The binder covers a patch of serine acetyltransferase, an enzyme of cysteine biosynthesis, where exposed β-strands and their connecting loops lie beside a helix. The surface mixes hydrophobic side chains with backbone groups available for hydrogen bonding.

Target sequence: MAPVLLYRFGSITSNFKIYPLGSLFSLLNRLLFGIEISRFCKIGPGLCIPHPMGVIIGANSIGSNCIIFQGVTIGSKEIDFPVIRKLRPTIGNNVVIGAGAKILGGIYIADDTTIGANAVVTRDILEGGFTYVGIPATRLENND

Starting design, an 80-residue minibinder: DEAFERLAEELANAKSAETAERTLDAIVELARAKGYTSKMEQMRVVQKMAQEASEFRGPDAPPELYQVEIDGQPNLVLVN

All structures and binding effects here are computed, not measured. Each step mutates the binder and compares the variant with the baseline, the best design so far.

## Step 1: positions 15 and 47

Does K15R+Q47N favour or disfavour binding? Binder Lys15 makes no steady contact, while Gln47 in helix 3 hydrogen-bonds to the backbone of target Gly46, Asn65 and Cys66.

Prediction: It strongly disfavours binding, leaving no reliable pose. The shorter asparagine may not reach those backbone groups, though K15R could contribute.

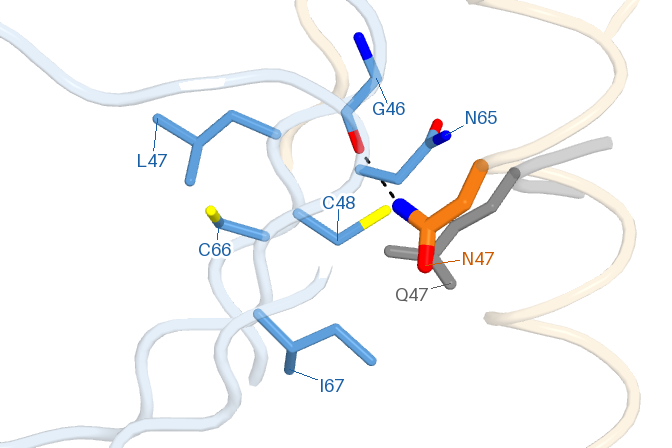
Q47N near target Gly46, Asn65 and Cys66, with the old side chain grey, the new one orange and target residues blue, as in all close-ups. These views use one predicted model apiece and draw its polar contacts as dashes; a bond that most other predictions lack is treated as absent in the text.

## Step 2: positions 19 and 62

Does T19E+P62E help, hurt or make no difference? Neither binder residue, Thr19 in helix 2 or Pro62 in a loop, steadily touches the target.

Prediction: It helps, and becomes the baseline. The binder shifts on the target, but neither glutamate makes a lasting contact, so the gain has no direct explanation.

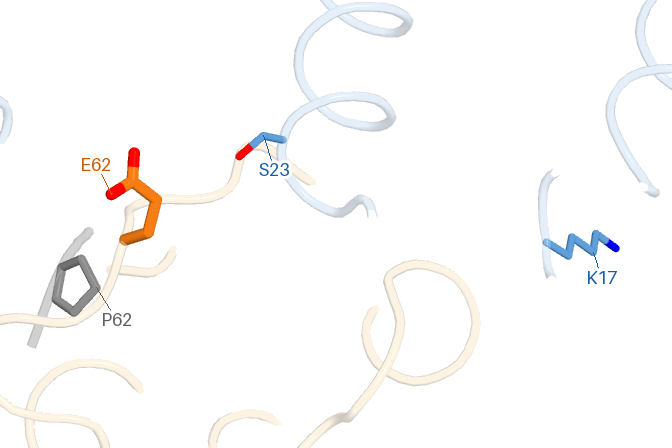
P62E with target Lys17 and Ser23.

## Step 3: position 76

Is L76F worth pursuing? Binder Leu76 in strand 2 rests against target Asn29, Phe33, Ile35 and Pro52, and pairs its backbone with Ile49.

Prediction: No, it binds worse. Phenylalanine keeps the pairing and trades target Asn29 for Arg30. Although neighbouring binder residues gain hydrogen bonds to target His51, the rigid ring probably fits less well than leucine.

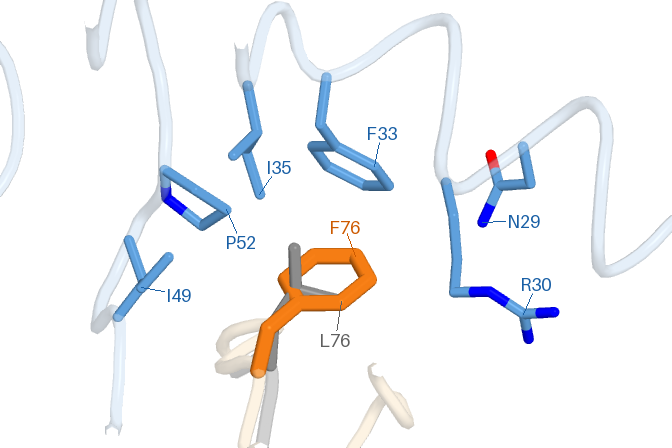
L76F among target Asn29, Arg30, Phe33, Ile35, Ile49 and Pro52.

## Step 4: position 43

Would M43F improve on the baseline? Binder Met43 in helix 3 lies against target Cys48 and Pro50.

Prediction: No, it is a setback. Phenylalanine touches only target Pro50, and the hydrogen bond to target His51 from binder Lys39 gives way to one from Asn75. A ring may be too broad here.

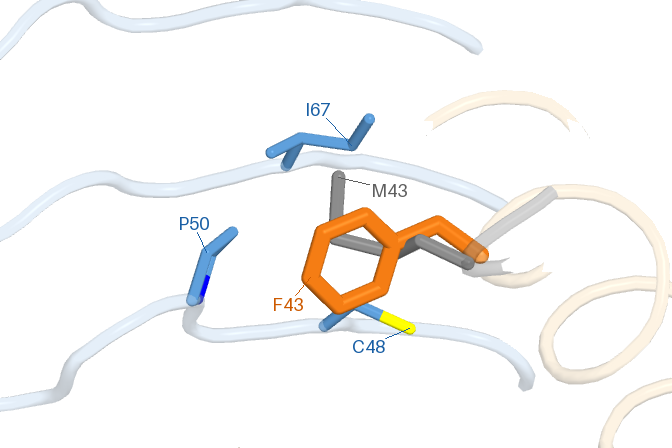
M43F beside target Cys48, Pro50 and Ile67.

## Step 5: positions 47 and 74

Does Q47H+P74E favour or disfavour binding? Binder Gln47 bonds to the target backbone, and Pro74 in strand 2 leans on target Phe33.

Prediction: It strongly disfavours binding, and no convincing pose emerges. Histidine may fail to reproduce glutamine's hydrogen bonds, while glutamate puts charge beside an aromatic ring. Either could be responsible.

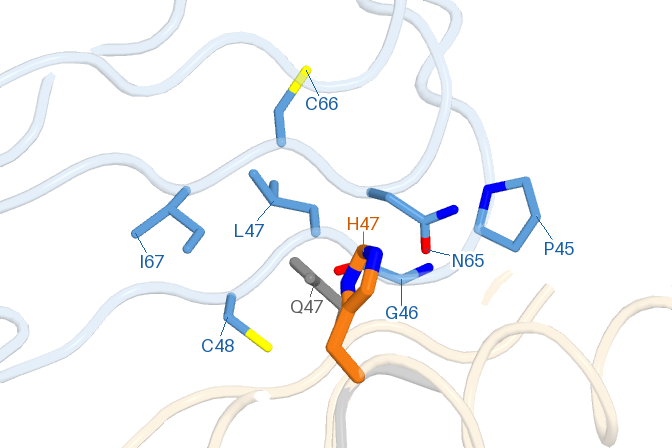
Q47H, with the variant laid onto the earlier design's pose, near target Gly46, Asn65 and Cys66.

## Step 6: positions 43 and 44

Is M43W+R44H helpful, harmful or neutral? Binder Met43 contacts target Cys48 and Pro50, and Arg44 lies along target Ile67.

Prediction: Very harmful, with no dependable placement. Tryptophan plausibly worsens the poor fit suggested by phenylalanine, but the histidine's share cannot be separated.

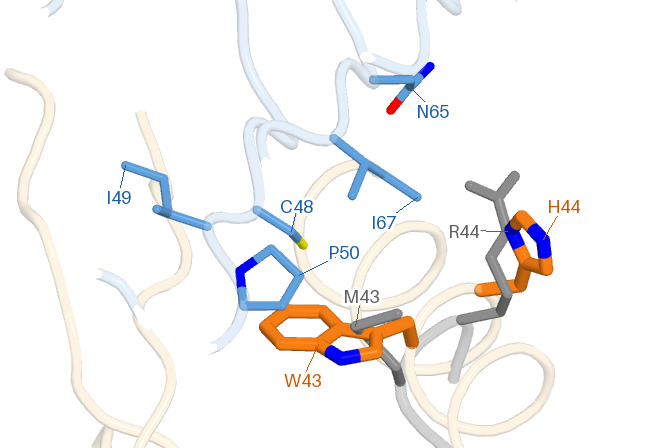
M43W+R44H near target Cys48, Pro50, Asn65 and Ile67.

## Step 7: positions 64 and 65

Is E64K+L65M worth pursuing? In binder strand 1, Glu64 hydrogen-bonds to target Ser26, while Leu65 touches target Arg30 and bonds through its backbone to Ser26 and Asn29.

Prediction: No, it binds worse. The pose moves, lysine finds no steady partner, and methionine only grazes target Ile37. Losing the hydrogen bonds to the target helix is a likely cause.

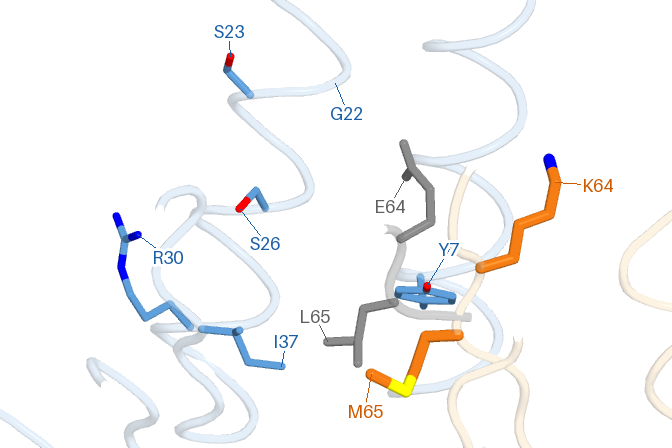
E64K+L65M with target Ser26, Arg30 and Ile37.

## Step 8: positions 66 and 78

Would Y66R+L78F improve on the baseline? Binder Tyr66 in strand 1 meets target Phe25. Leu78 in strand 2 touches target Ile43 and Leu47, pairing its backbone with Gly46 and Leu47.

Prediction: No, it sets binding back. Phenylalanine keeps leucine's contacts and adds target Ile37, but arginine leaves Phe25. The lost aromatic contact may outweigh the added packing.

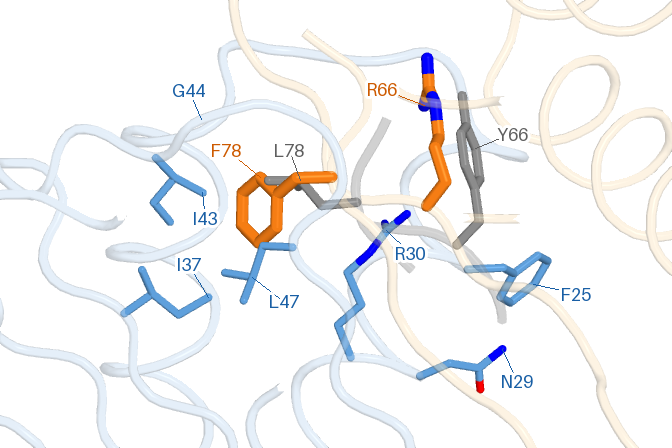
Y66R+L78F with target Phe25, Ile37, Ile43 and Leu47.

## Step 9: positions 21 and 76

Does E21D+L76F favour or disfavour binding? Binder Glu21 in helix 2 rests on target Phe25, and Leu76 sits by target Phe33 and Pro52.

Prediction: It disfavours binding, and the pose becomes uncertain. L76F alone keeps a pose, so the shorter aspartate may add to the trouble.

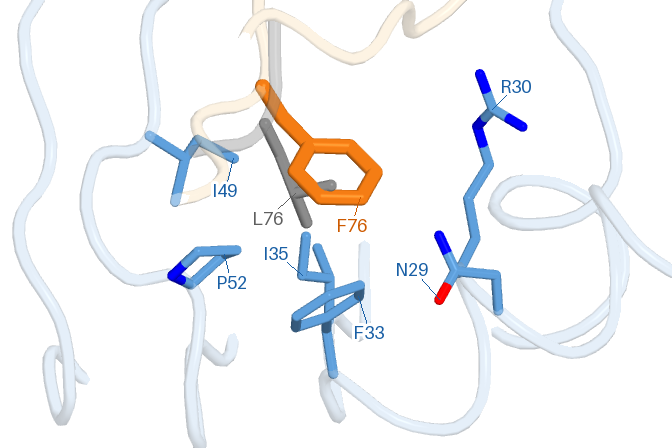
L76F with target Phe33, Ile35 and Pro52.

## Step 10: positions 50 and 74

Does A50N+P74Y help, hurt or change nothing? Binder Ala50 in helix 3 just brushes target Gly46, and Pro74 contacts target Phe33.

Prediction: It hurts badly, leaving no trustworthy pose. Both replacements are larger and might crowd the interface, and removing proline may also loosen the strand.

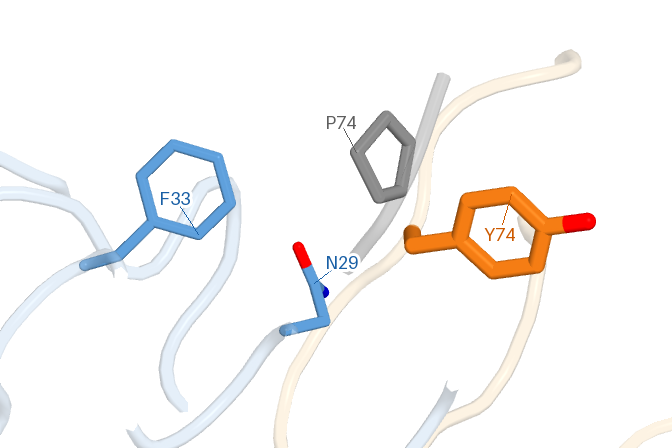
P74Y near target Asn29 and Phe33.

## Step 11: position 47

Is Q47I worth pursuing? Besides bonding to the target backbone, binder Gln47 nestles against target Cys48, Asn65 and Ile67.

Prediction: No, it binds far worse, without a settled pose. This lone mutation shows that the position matters. Isoleucine's side chain cannot form hydrogen bonds, and the asparagine and histidine variants suggest that reach and geometry count too.

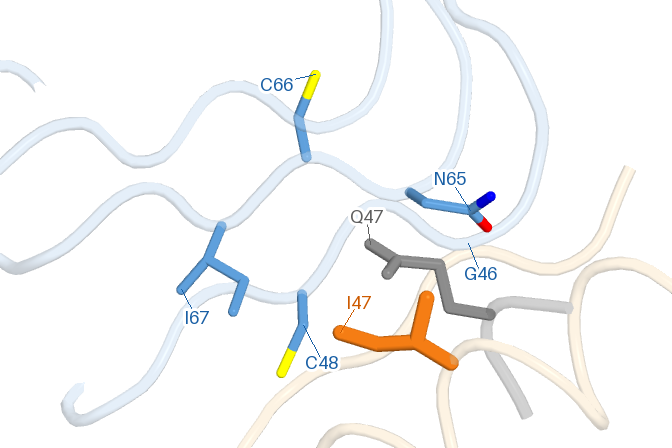
Q47I among target Gly46, Cys48, Asn65, Cys66 and Ile67.

## Step 12: position 75

Would N75Q improve on the baseline? Binder Asn75 in strand 2 touches target Pro50.

Prediction: No, it is a setback. Glutamine keeps that contact, but binder Gln73 and Pro74 lose their packing against target His51 and Phe33, respectively. The extra length may unsettle this end of the strand.

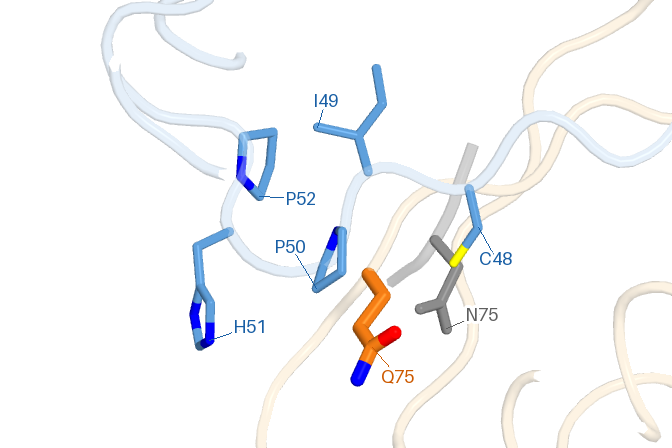
N75Q beside target Pro50 and His51.

## Step 13: position 43

Does M43I favour or disfavour binding? Binder Met43 covers target Cys48 and Pro50.

Prediction: It favours binding and is carried forward. Isoleucine keeps both contacts and adds target Ile67, while binder Arg44 and Pro74 gain hydrogen bonds to the backbone of target Asn65 and His51, respectively. A compact, branched side chain seems to fit better than methionine or a ring.

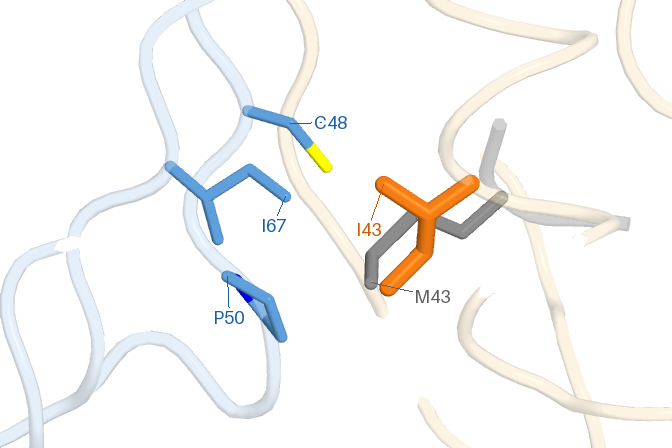
M43I against target Cys48, Pro50 and Ile67.

## Step 14: positions 51 and 63

Is Q51P+P63L helpful, harmful or neutral? Binder Gln51 in helix 3 hydrogen-bonds to target Asn65, and loop residue Pro63 skims target Leu21, Gly22 and Ser26.

Prediction: Very harmful, with no clear pose. Proline removes the side-chain amide and could kink the helix that carries binder Gln47, although P63L may also matter.

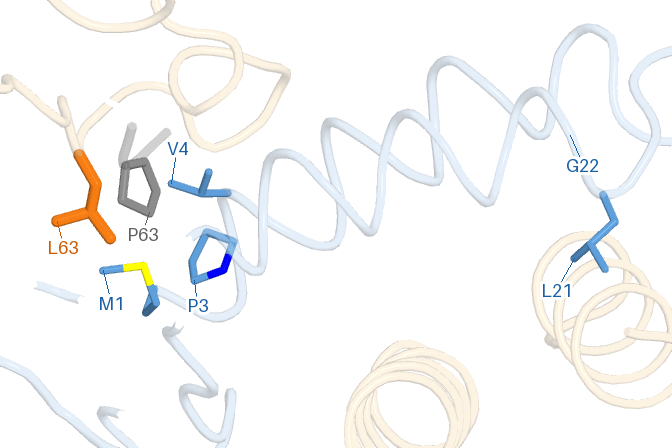
P63L near target Leu21 and Gly22.

## Step 15: positions 5 and 77

Is E5D+V77I worth pursuing? Binder Glu5 in helix 1 has no steady target contact, and Val77 in strand 2 lightly touches target Leu47 and Cys48.

Prediction: Yes, it binds better and becomes the baseline. Isoleucine settles against target Gly46 and Cys48, while aspartate finds no lasting partner. The extra methylene plausibly fills a gap, though neither mutation is tested alone.

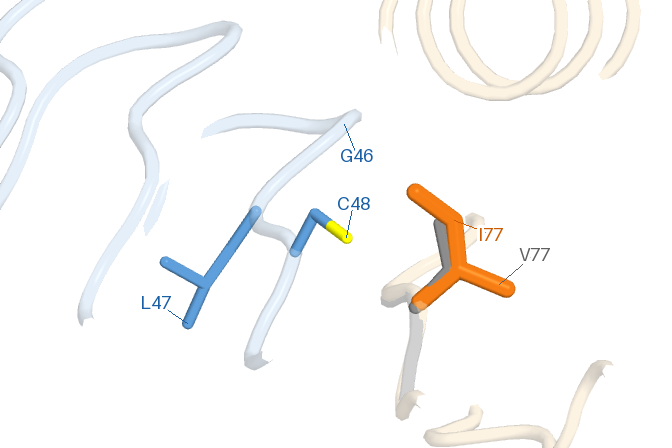
V77I beside target Gly46, Leu47 and Cys48.

## Step 16: positions 44 and 76

Would R44A+L76M improve on the baseline? Binder Arg44 touches target Ile67, and Leu76 contacts target Asn29, Phe33 and Pro52.

Prediction: No, it is a large setback. Alanine loses target Ile67, and methionine exchanges Asn29 and Phe33 for Ile35 while keeping the backbone pairing. The pose shifts, pulling binder Ala17 and Glu21 off target Phe25, and binder Met40 off Ile67. Weakening separate supports together may explain the drop.

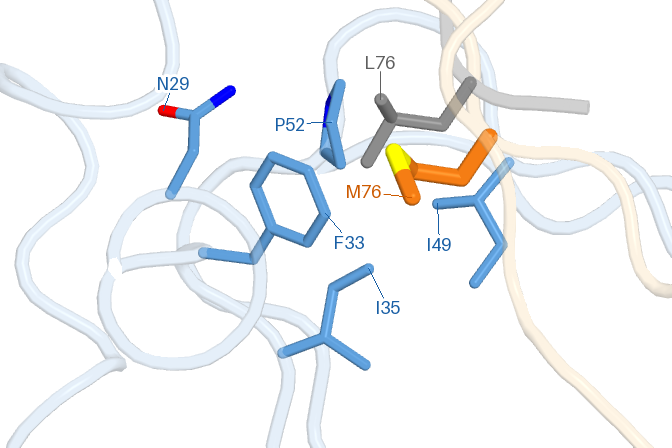
L76M among target Asn29, Phe33, Ile35 and Pro52.

## Step 17: positions 19 and 43

Does E19T+I43M, which restores the starting residues, favour or disfavour binding? Binder Glu19 has no steady partner, while Ile43 spans target Cys48, Pro50 and Ile67.

Prediction: It disfavours binding. Methionine gives up target Ile67, mirroring step 13. Threonine makes no lasting contact, and its effect remains unresolved.

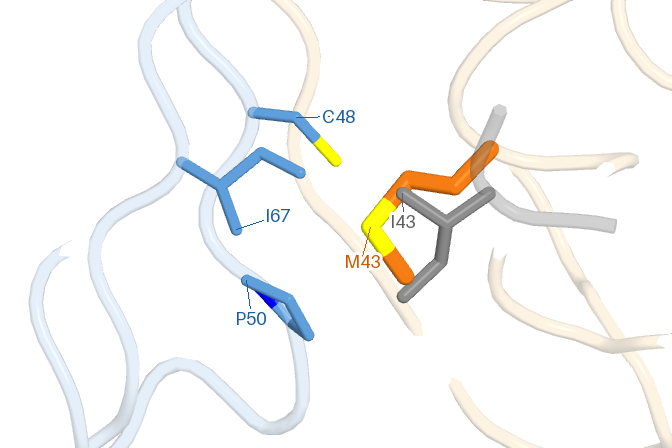
I43M against target Cys48, Pro50 and Ile67.

## Step 18: positions 17 and 63

Does A17K+P63D help, hurt or make no difference? Binder Ala17 in helix 2 touches target Phe25, and Pro63 rests on target Tyr19.

Prediction: It hurts. Lysine loses its contact and aspartate only brushes target Ser11. As the pose shifts, binder Glu21 leaves target Phe25, and binder Glu64 and Leu65 lose their bonds to target Ser26. Charged groups probably suit these aromatic contacts less than the small nonpolar originals do.

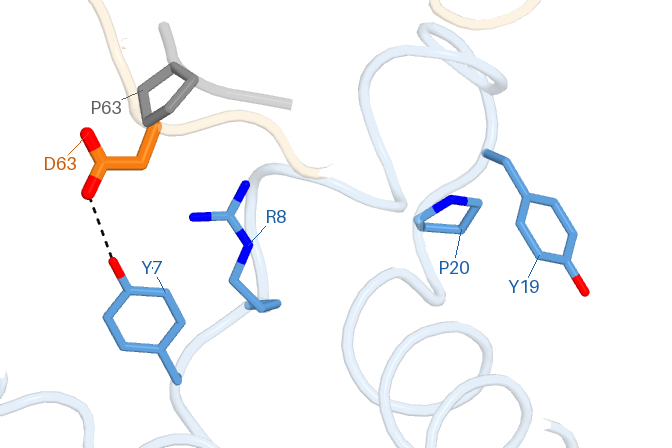
P63D near target Tyr7, Arg8, Tyr19 and Pro20.

## What the predictions favour

The best design comes from step 15 and carries E5D+T19E+M43I+P62E+V77I. It is predicted to bind far better than the starting design, with a confidently modelled interface.

Final sequence: DEAFDRLAEELANAKSAEEAERTLDAIVELARAKGYTSKMEQIRVVQKMAQEASEFRGPDAEPELYQVEIDGQPNLILVN

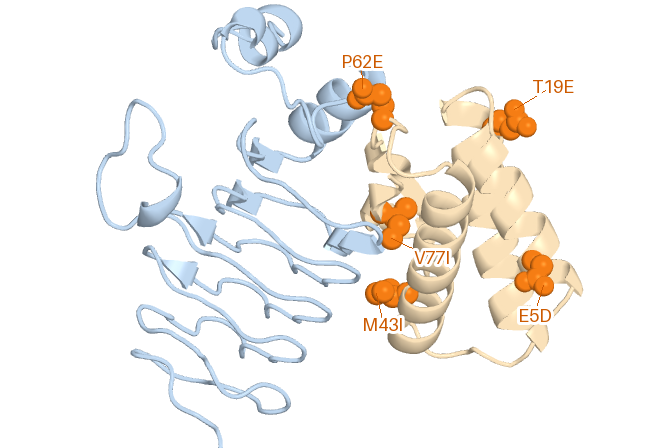
The final complex, with the target pale blue, the binder pale orange and side chains that differ from the start as orange spheres.

On binder helix 3, the predictions favour glutamine at 47, bonding to the backbone of target Gly46, Asn65 and Cys66, and a compact, branched hydrophobe at 43, covering target Cys48, Pro50 and Ile67.

Binder strand 2 pairs with the target's strand through the backbones of Leu76 and Leu78. Leucine is preferred to phenylalanine at 76, and the short Asn75 to glutamine. Isoleucine at 77 appears useful, though it arrives in a paired change.

Paired changes also suggest keeping binder Arg44 on target Ile67, Pro74 on target Phe33, Ala17 and Tyr66 on target Phe25, and Pro63 on target Tyr19, along with the hydrogen bonds from binder Glu64 and Leu65 to the target helix. The predictions argue against replacing binder Gln47, placing aromatic rings at 43 or 76, and, less certainly, introducing proline into helix 3 or new charges against the target's aromatic residues.